# Stepwise mutation of a minibinder against a bacterial phosphoesterase

The target was a bacterial phosphoesterase, with the sequence: MKVGVISDTHGLLRPEALAALAGCERIIHGGDIGSSGILEQLASIAPLHVVRGNNDLDADWAGYLADSLQFDLCGWQVLLVHDIADVPAALDPGVKVVITGHSHKPGIEWRGERLYMNPGSAGRRRFKLPVTLGLLEVSAGSIEPRIVSLLE

The starting minibinder had the sequence: GLKEQLREAAEFFLEIRKDASVKIIYGDYTLTVAAPWLKNGDVLLFALLEEPGKKIPKDVQVFYVKPEDLIETAISISEMVQ

Predicted complex (target, then binder):
């Protein structure tokens, strides 16, 4: 299963992001979406798991969204939350994947058998941070993360 | 069953053609299905699955759906309850 992981779009969904997400069977958005038009475009590609970010809380369209999720992805329990600071200190030992955003800093880290992934920001470039999204190749027996640069 | 309740929710959304939500209780789960309508006449369908006593929802999924596919898509949401 090819899974797109995108975050911190802040109202901009780049053509490069749409191209990188082509053929995904699921999309995960880590929050700070910025507009309902982004939800429409992403959901047109594939079913979307999505959380709110701090900048989404006052938007009327965000009333249908949660602040955090814990869902199944090919037998992997995934925790999705916008800010890593909001990950529970006593995290459910069954959670094998933690996806966050907020910092705009892409990263992949294994802490034991648990994957921590931040796809970075796919929106407007901030300071010297790259513009990125993530991809996951997921099966019952494996999860293969990578970061994709959207700009050169 | 759950598939019949999801069909009925979709039929209701098609009948009223206004932003609405339906809450379905199935066993220990609560499934909320919301159907905000887009300007072009399509639907951005939200499905929220909750367990009793949990603060974190079990799942939220979002679907872009044409009106002619709304019933079929709504019935498929039953797969979230596994």
């Amino acid at each position: 299963m090819k899974v797109g992981v995108i975050s911190d779009t802040h109202g901009l969904l780049r053509p490069e992001a749409l191209a990188a997400l082509a053929g995904c069977e699921r999309i995960i958005h880590g929050g700070d979406i910025g507009s309902s038009g982004i939800l429409e475009q992403l959901a047109s590609i594939a079913p979307l798991h999505v959380v709110r970010g701090n900048n989404d809380l006052d938007a009327d369209w965000a009333g249908y969204l949660a602040d955090s999720l814990q869902f199944d992805l090919c037998g992997w329990q995934v925790l999705l939350v916008h800010d890593i600071a909001d990950v529970p200190a006593a995290l459910d030992p069954g959670v094998k994947v933690v996806i966050t955003g907020h910092s705009h800093k892409p990263g992949i880290e294994w802490r034991g058998e648990r994957l921590y992934m931040n796809p970075g920001s796919a929106g407007r470039r901030r300071f010297k941070l790259p513009v990125t999204l993530g991809l996951l190749e997921v099966s019952a027996g494996s999860i293969e993360p990578r970061i994709v640069s959207l700009l050169e | 069953g759950l598939k019949e309740q999801l069909r009925e929710a979709a039929e209701f959304f098609l009948e009223i053609r206004k932003d609405a939500s339906v809450k379905i209780i199935y066993g220990d789960y609560t499934l909320t299905v919301a159907a905000p309508w887009l300007k072009n006449g399509d639907v951005l369908l939200f499905a929220l699955l909750e367990e009793p006593g949990k603060k974190i929802p079990k799942d939220v999924q979002v679907f872009y759906v044409k009106p002619e596919d709304l019933i079929e898509t709504a019935i498929s949401i039953s797969e979230m309850v596994q």

All structures and binding outcomes described here were computed, not measured.

## 1. D59S+V60Y

The mutant D59S+V60Y ranked worse than the starting design, which remained the incumbent. In the binder's fourth strand, D59 had hydrogen-bonded to target H49 and touched F71, while V60 lay against target L69. Serine shortens one side chain and tyrosine enlarges the other, but no reliable pose emerged to show which mattered.

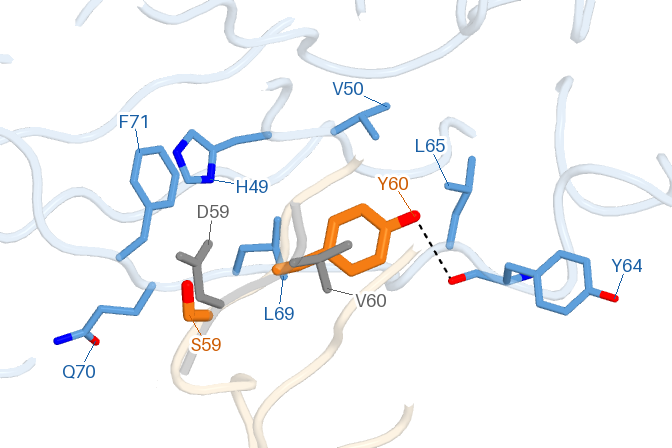
D59S and V60Y near target H49, L69 and F71, with old side chains gray, new ones orange and target residues blue. Only one of the repeated predictions is pictured each time, with dashes for its possible hydrogen bonds; a bond that most other predictions lack is treated as absent in the text.

## 2. F46L+D59T

F46L+D59T was predicted to be severely damaging. F46, in the binder's third strand, had rested on a hydrophobic patch formed by target L39, Y64 and L65. Leucine may cover it less well, and threonine lacks aspartate's charge, although the mutant's placement was too uncertain to confirm either explanation.

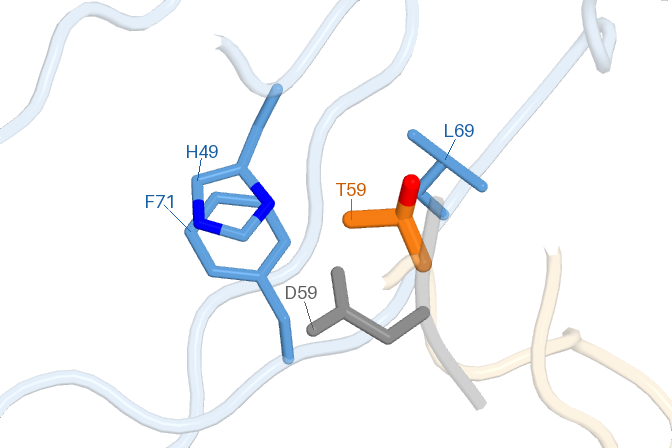
D59T beside target H49, L69 and F71.

## 3. I56H+V60I

I56H+V60I ranked below the incumbent. The binder's loop residue I56 had packed against target L69 and Q70, where a polar histidine might fit poorly. Isoleucine added bulk at binder position 60, but the new contacts could not be established.

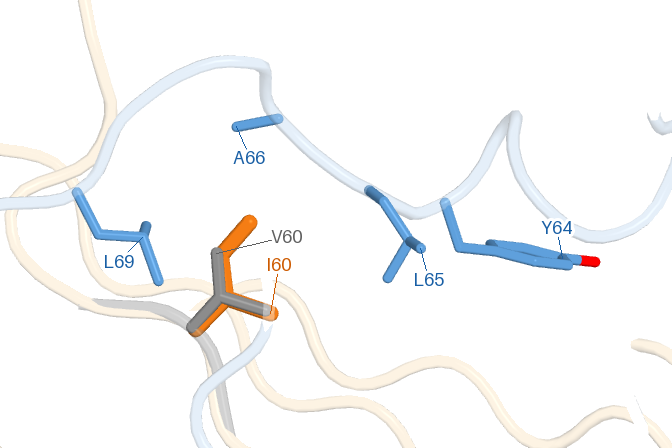
V60I near target L65, A66 and L69.

## 4. A34V+F46W

The prediction for A34V+F46W was damaging. Binder A34, in the second strand, and F46 had both touched target Y64. Enlarging them together may have crowded that ring, though no dependable complex was obtained.

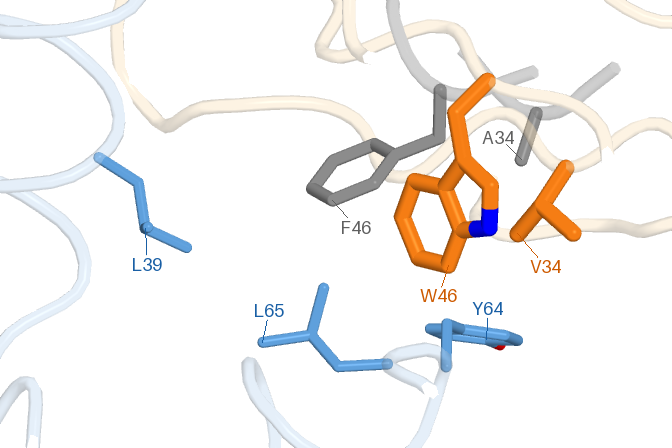
A34V and F46W around target L39, Y64 and L65.

## 5. F46L+Y64W

F46L+Y64W ranked far worse. The binder's Y64, in the fourth strand, had lain against target helix residues A43 and S44. Without a credible pose, the larger indole could not be assessed, and the loss of binder F46 might alone have accounted for the result.

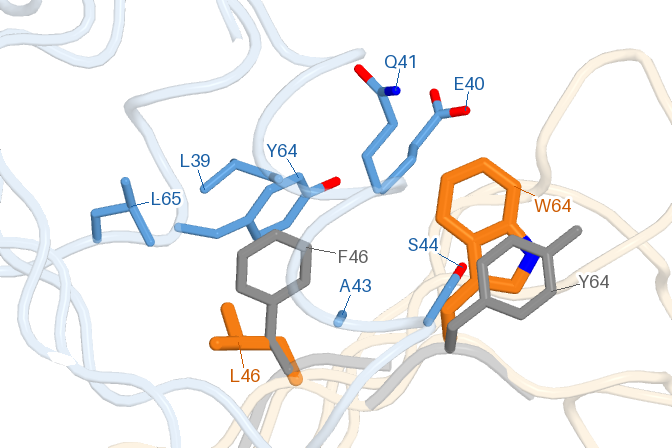
F46L and Y64W laid onto the earlier design's pose, near target L39, A43, S44 and L65.

## 6. L44V+P57R

Combining L44V with P57R was predicted to be highly damaging. The binder's third-strand L44 had reached target L39 and E40, while its loop residue P57 touched A66 and L69 and made a backbone hydrogen bond with Q70. The binding mode became uncertain, perhaps because valine reaches less far or arginine loosens the loop.

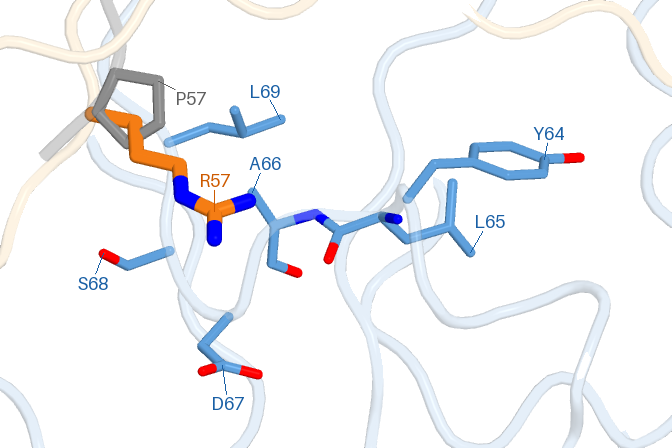
P57R near target A66, S68 and L69.

## 7. L38V+L48K

L38V+L48K ranked better and became the incumbent. In the binder's second strand, V38 kept leucine's contact with target E40. In the third, K48 grazed target A66, where leucine had made no lasting contact.

Elsewhere, binder I56 reached target L79, and D59 gained contact with L69 and a backbone hydrogen bond with Q70. Binder F46, P57 and V60 lost target Y64, A66 and L69, respectively. The gain may have reflected this resettling, and neither mutation could be credited alone.

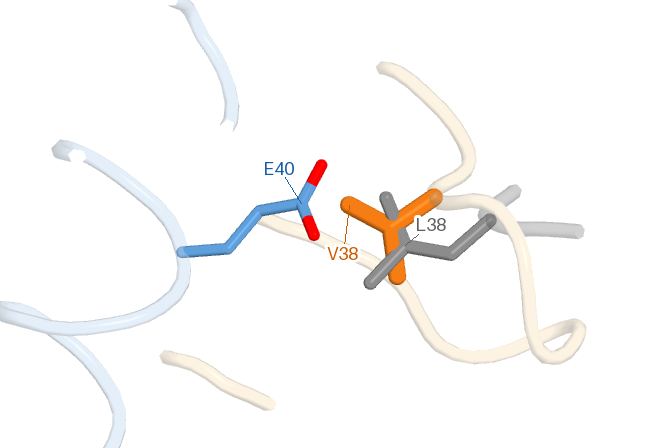
L38V beside target E40.

## 8. F46R+I56V

With F46R+I56V, the design ranked worse. Binder R46 only skimmed target L39, W61 and Y64, giving up phenylalanine's packing on L65. Binder V56 retained target S68, L69 and Q70 but no longer reached L79 or P88. Both mutations plausibly reduced hydrophobic burial.

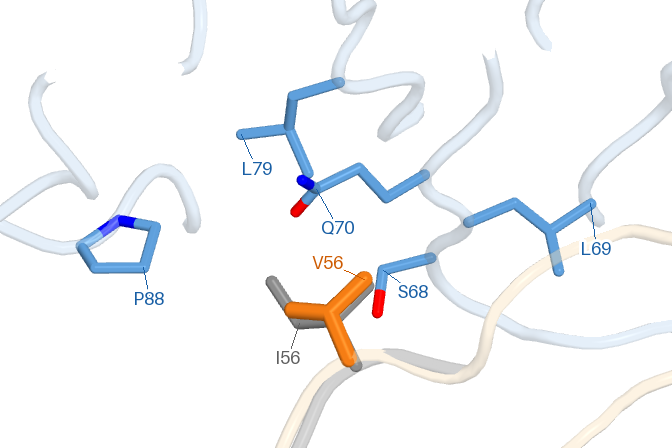
I56V among target S68, L69, Q70, L79 and P88.

## 9. I56Y+Y64I

I56Y+Y64I was predicted to be strongly damaging. It put a large ring at the binder loop position facing target L69 and L79, and removed the ring facing A43 and S44. Either could have disturbed the fit, and the mutant had no trustworthy pose.

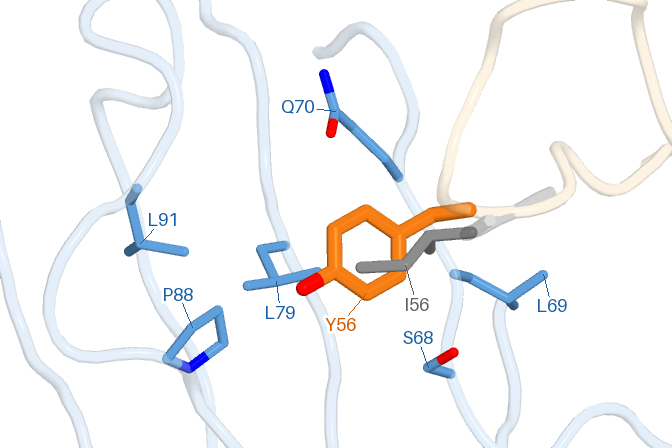
I56Y near target L69, L79 and P88.

## 10. V60N+Q61L

V60N+Q61L was predicted to be advantageous and was carried forward. Binder V60 had lacked a stable contact in the incumbent, whereas N60 touched target L65 and L69 and hydrogen-bonded to the backbone of A66. Next along the strand, L61 kept glutamine's contact with target P47 and exchanged R26 for H49.

Binder F46 also regained target L39 and Y64, although D59 lost its backbone bond with Q70. The new hydrogen bond and nonpolar packing may both have helped.

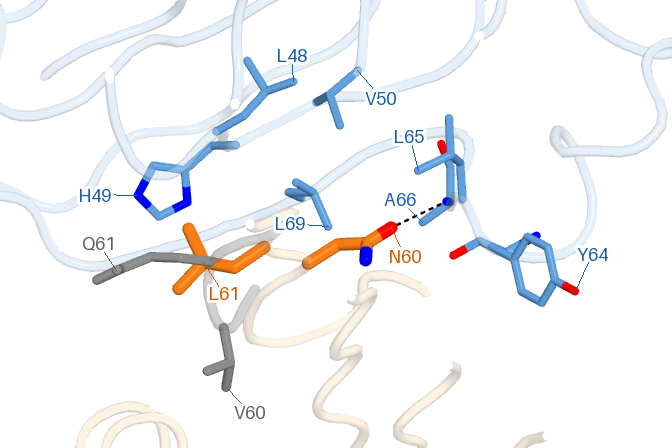
V60N and Q61L near target H49, L65, A66 and L69.

## 11. N60Y+Y64T

N60Y+Y64T ranked far below the incumbent. Binder Y60 merely brushed target H49, losing all of asparagine's contacts. Binder T64 kept target A43 and hydrogen-bonded to the backbone of E40, but lost S44. Binder P57 also left target A66 and L69, suggesting that the loop had been displaced.

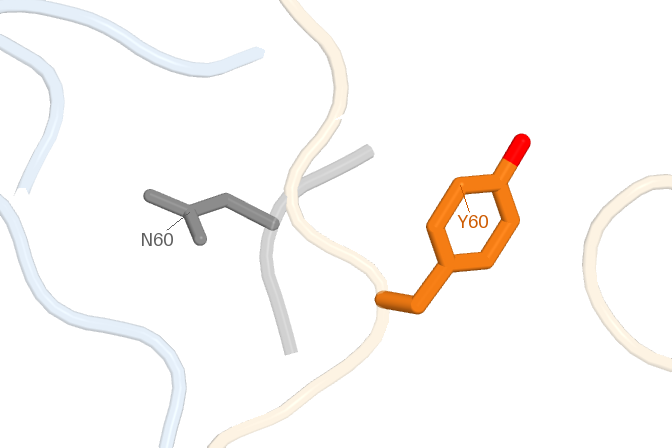
N60Y, with the old binder laid onto the new pose and no target residue close enough to draw.

## 12. V62K+Y64L

V62K+Y64L was predicted to be very damaging. Binder V62, in the fourth strand, had packed against target L48 and paired with its backbone, and lysine did neither. Binder L64 kept only S44 of the target's E40, A43 and S44. Losing both strand pairing and helix coverage probably explained the decline.

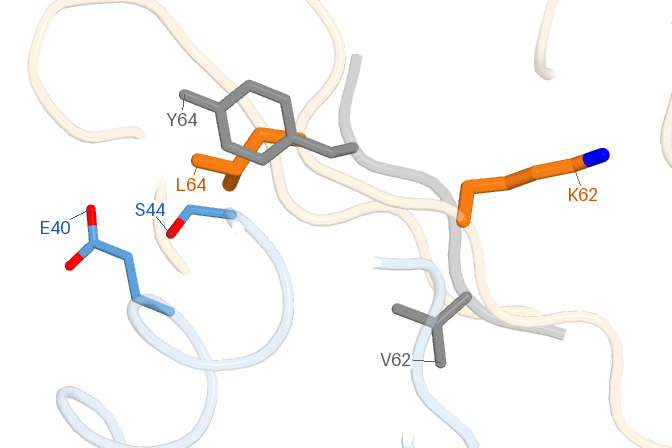
V62K and Y64L near target E40 and S44, with the old binder laid onto the new pose.

## 13. P36Y+N60G

P36Y+N60G ranked far better and became the incumbent. In the binder's second strand, P36 had touched only target Y64. Tyrosine extended this to target S36, D60 and W61 and hydrogen-bonded to D60, as suits an aromatic ring with a polar tip.

Binder G60 gave up asparagine's contacts but bonded to target H49 through its backbone. Binder D59 exchanged target H49 and F71 for the backbone bond with Q70, and I56 regained L79. Glycine may have let the strand settle, but its contribution was not separated from tyrosine's.

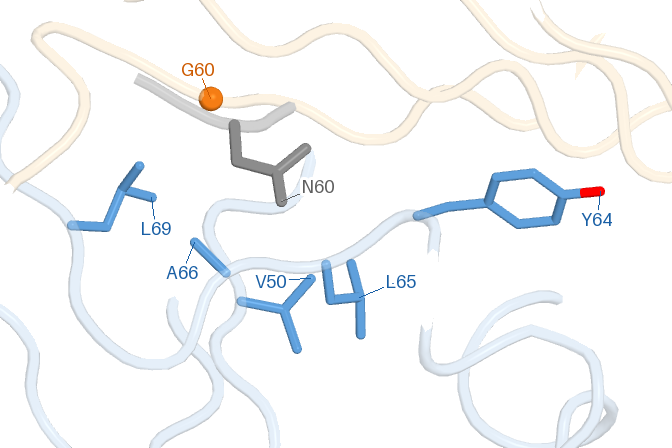
N60G near target V50, L65, A66 and L69.

## 14. P57Y+V62L

The mutant P57Y+V62L ranked much worse. Binder Y57 added a backbone bond with target S68 but lost proline's packing on L69. Binder L62 stayed paired with target L48 while its packing shifted to V50. Farther away, binder Y36 lost target D60 and F46 lost L39, so the larger side chains may have unseated other parts of the interface.

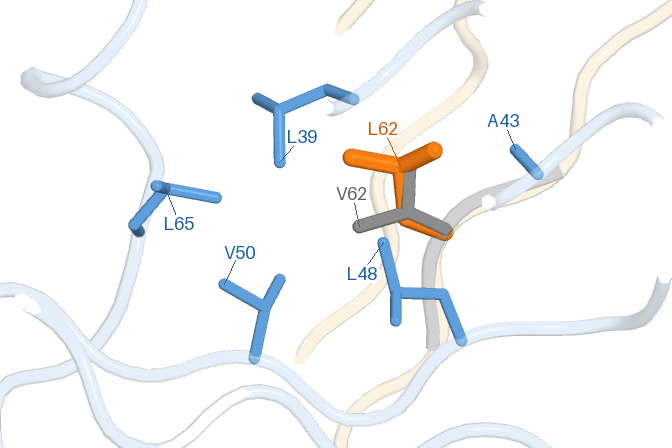
V62L near target L39, L48 and V50.

## 15. V38W+L61H

V38W+L61H was predicted to be damaging. Binder W38 added target S36 and G37 to valine's contact with E40, whereas H61 kept target H49 but lost R26 and P47. The loss of leucine's packing may have outweighed the wider reach of tryptophan.

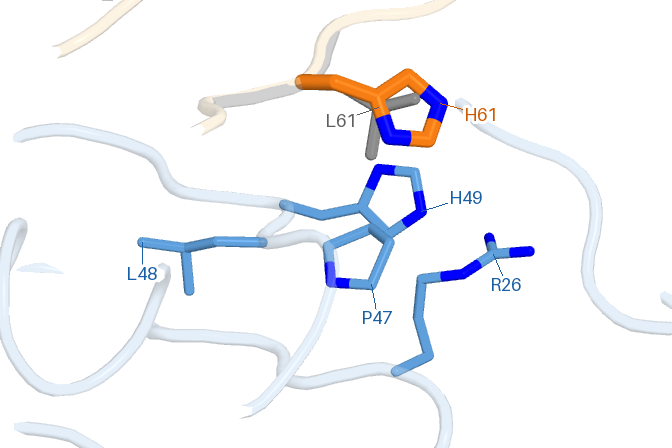
L61H beside target R26, P47 and H49.

## 16. L44F+K48Q

L44F+K48Q ranked far worse than the incumbent. Binder F44 added target S36 to L39 and E40, and Q48, like lysine, hardly engaged the target. The fourth strand gained backbone bonds, but binder Y36 lost target S36 and its bond to D60, and V38 lost E40. The phenyl ring may have crowded these neighbours.

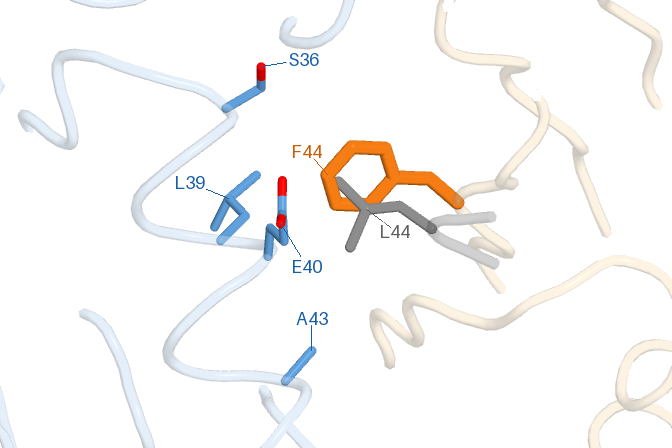
L44F beside target S36, L39 and E40.

## 17. A35L+L61N

A35L+L61N was predicted to be markedly damaging. In the binder's second strand, L35 only grazed target Y64, as alanine had. Binder N61 replaced leucine's packing on target R26, P47 and H49 with faint contacts to L48 and H49, and Y36 lost its bond to target D60. As with histidine, a polar residue seemed a poor substitute for L61.

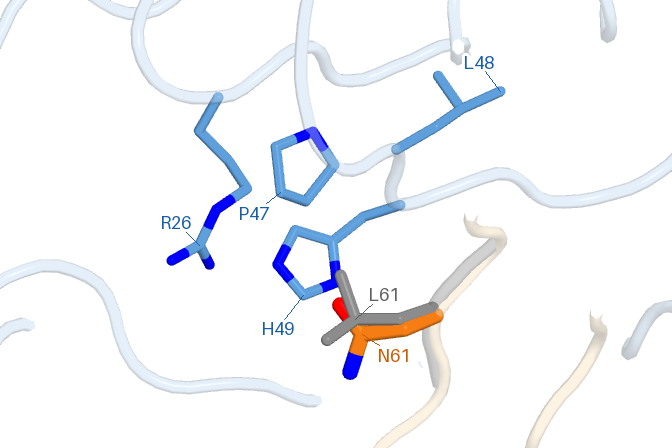
L61N near target R26, P47, L48 and H49.

## The best design and what the target favored

Mutant 13 was the best overall. It carried P36Y, L38V, L48K, V60G and Q61L, had a confidently predicted interface and ranked far better than the start.

Its sequence was: GLKEQLREAAEFFLEIRKDASVKIIYGDYTLTVAAYWVKNGDVLLFAKLEEPGKKIPKDGLVFYVKPEDLIETAISISEMVQ

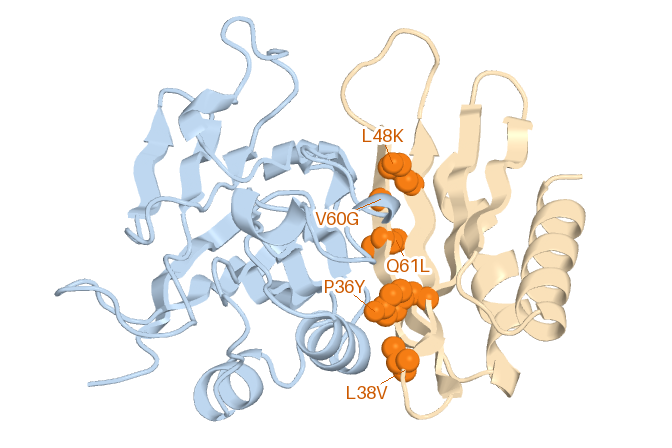
The final complex, with the target pale blue, the binder pale orange and side chains that differ from the start as orange spheres.

Because mutations always came in pairs, preferences at single positions remained inferences. Along the target's L48–H49 strand, the predictions favored a binder strand with glycine at 60, leucine at 61 over P47 and H49, and valine at 62 paired with L48. In the preceding binder loop, they favored I56 and P57 against target L69, with P57 and D59 bonding to the backbone of Q70.

Across the target's helices and adjoining loops, they favored binder Y36 reaching target D60 and W61, F46 covering L39, Y64 and L65, and the binder's own Y64 lying on E40, A43 and S44. Modest aliphatic side chains at binder positions 34, 38 and 44 completed this surface.

The predictions argued against bulk at binder positions 44, 60 and 62, polar residues at 61, and replacing F46, I56, P57 or Y64. Extra contacts brought no predicted benefit when established ones were lost in exchange.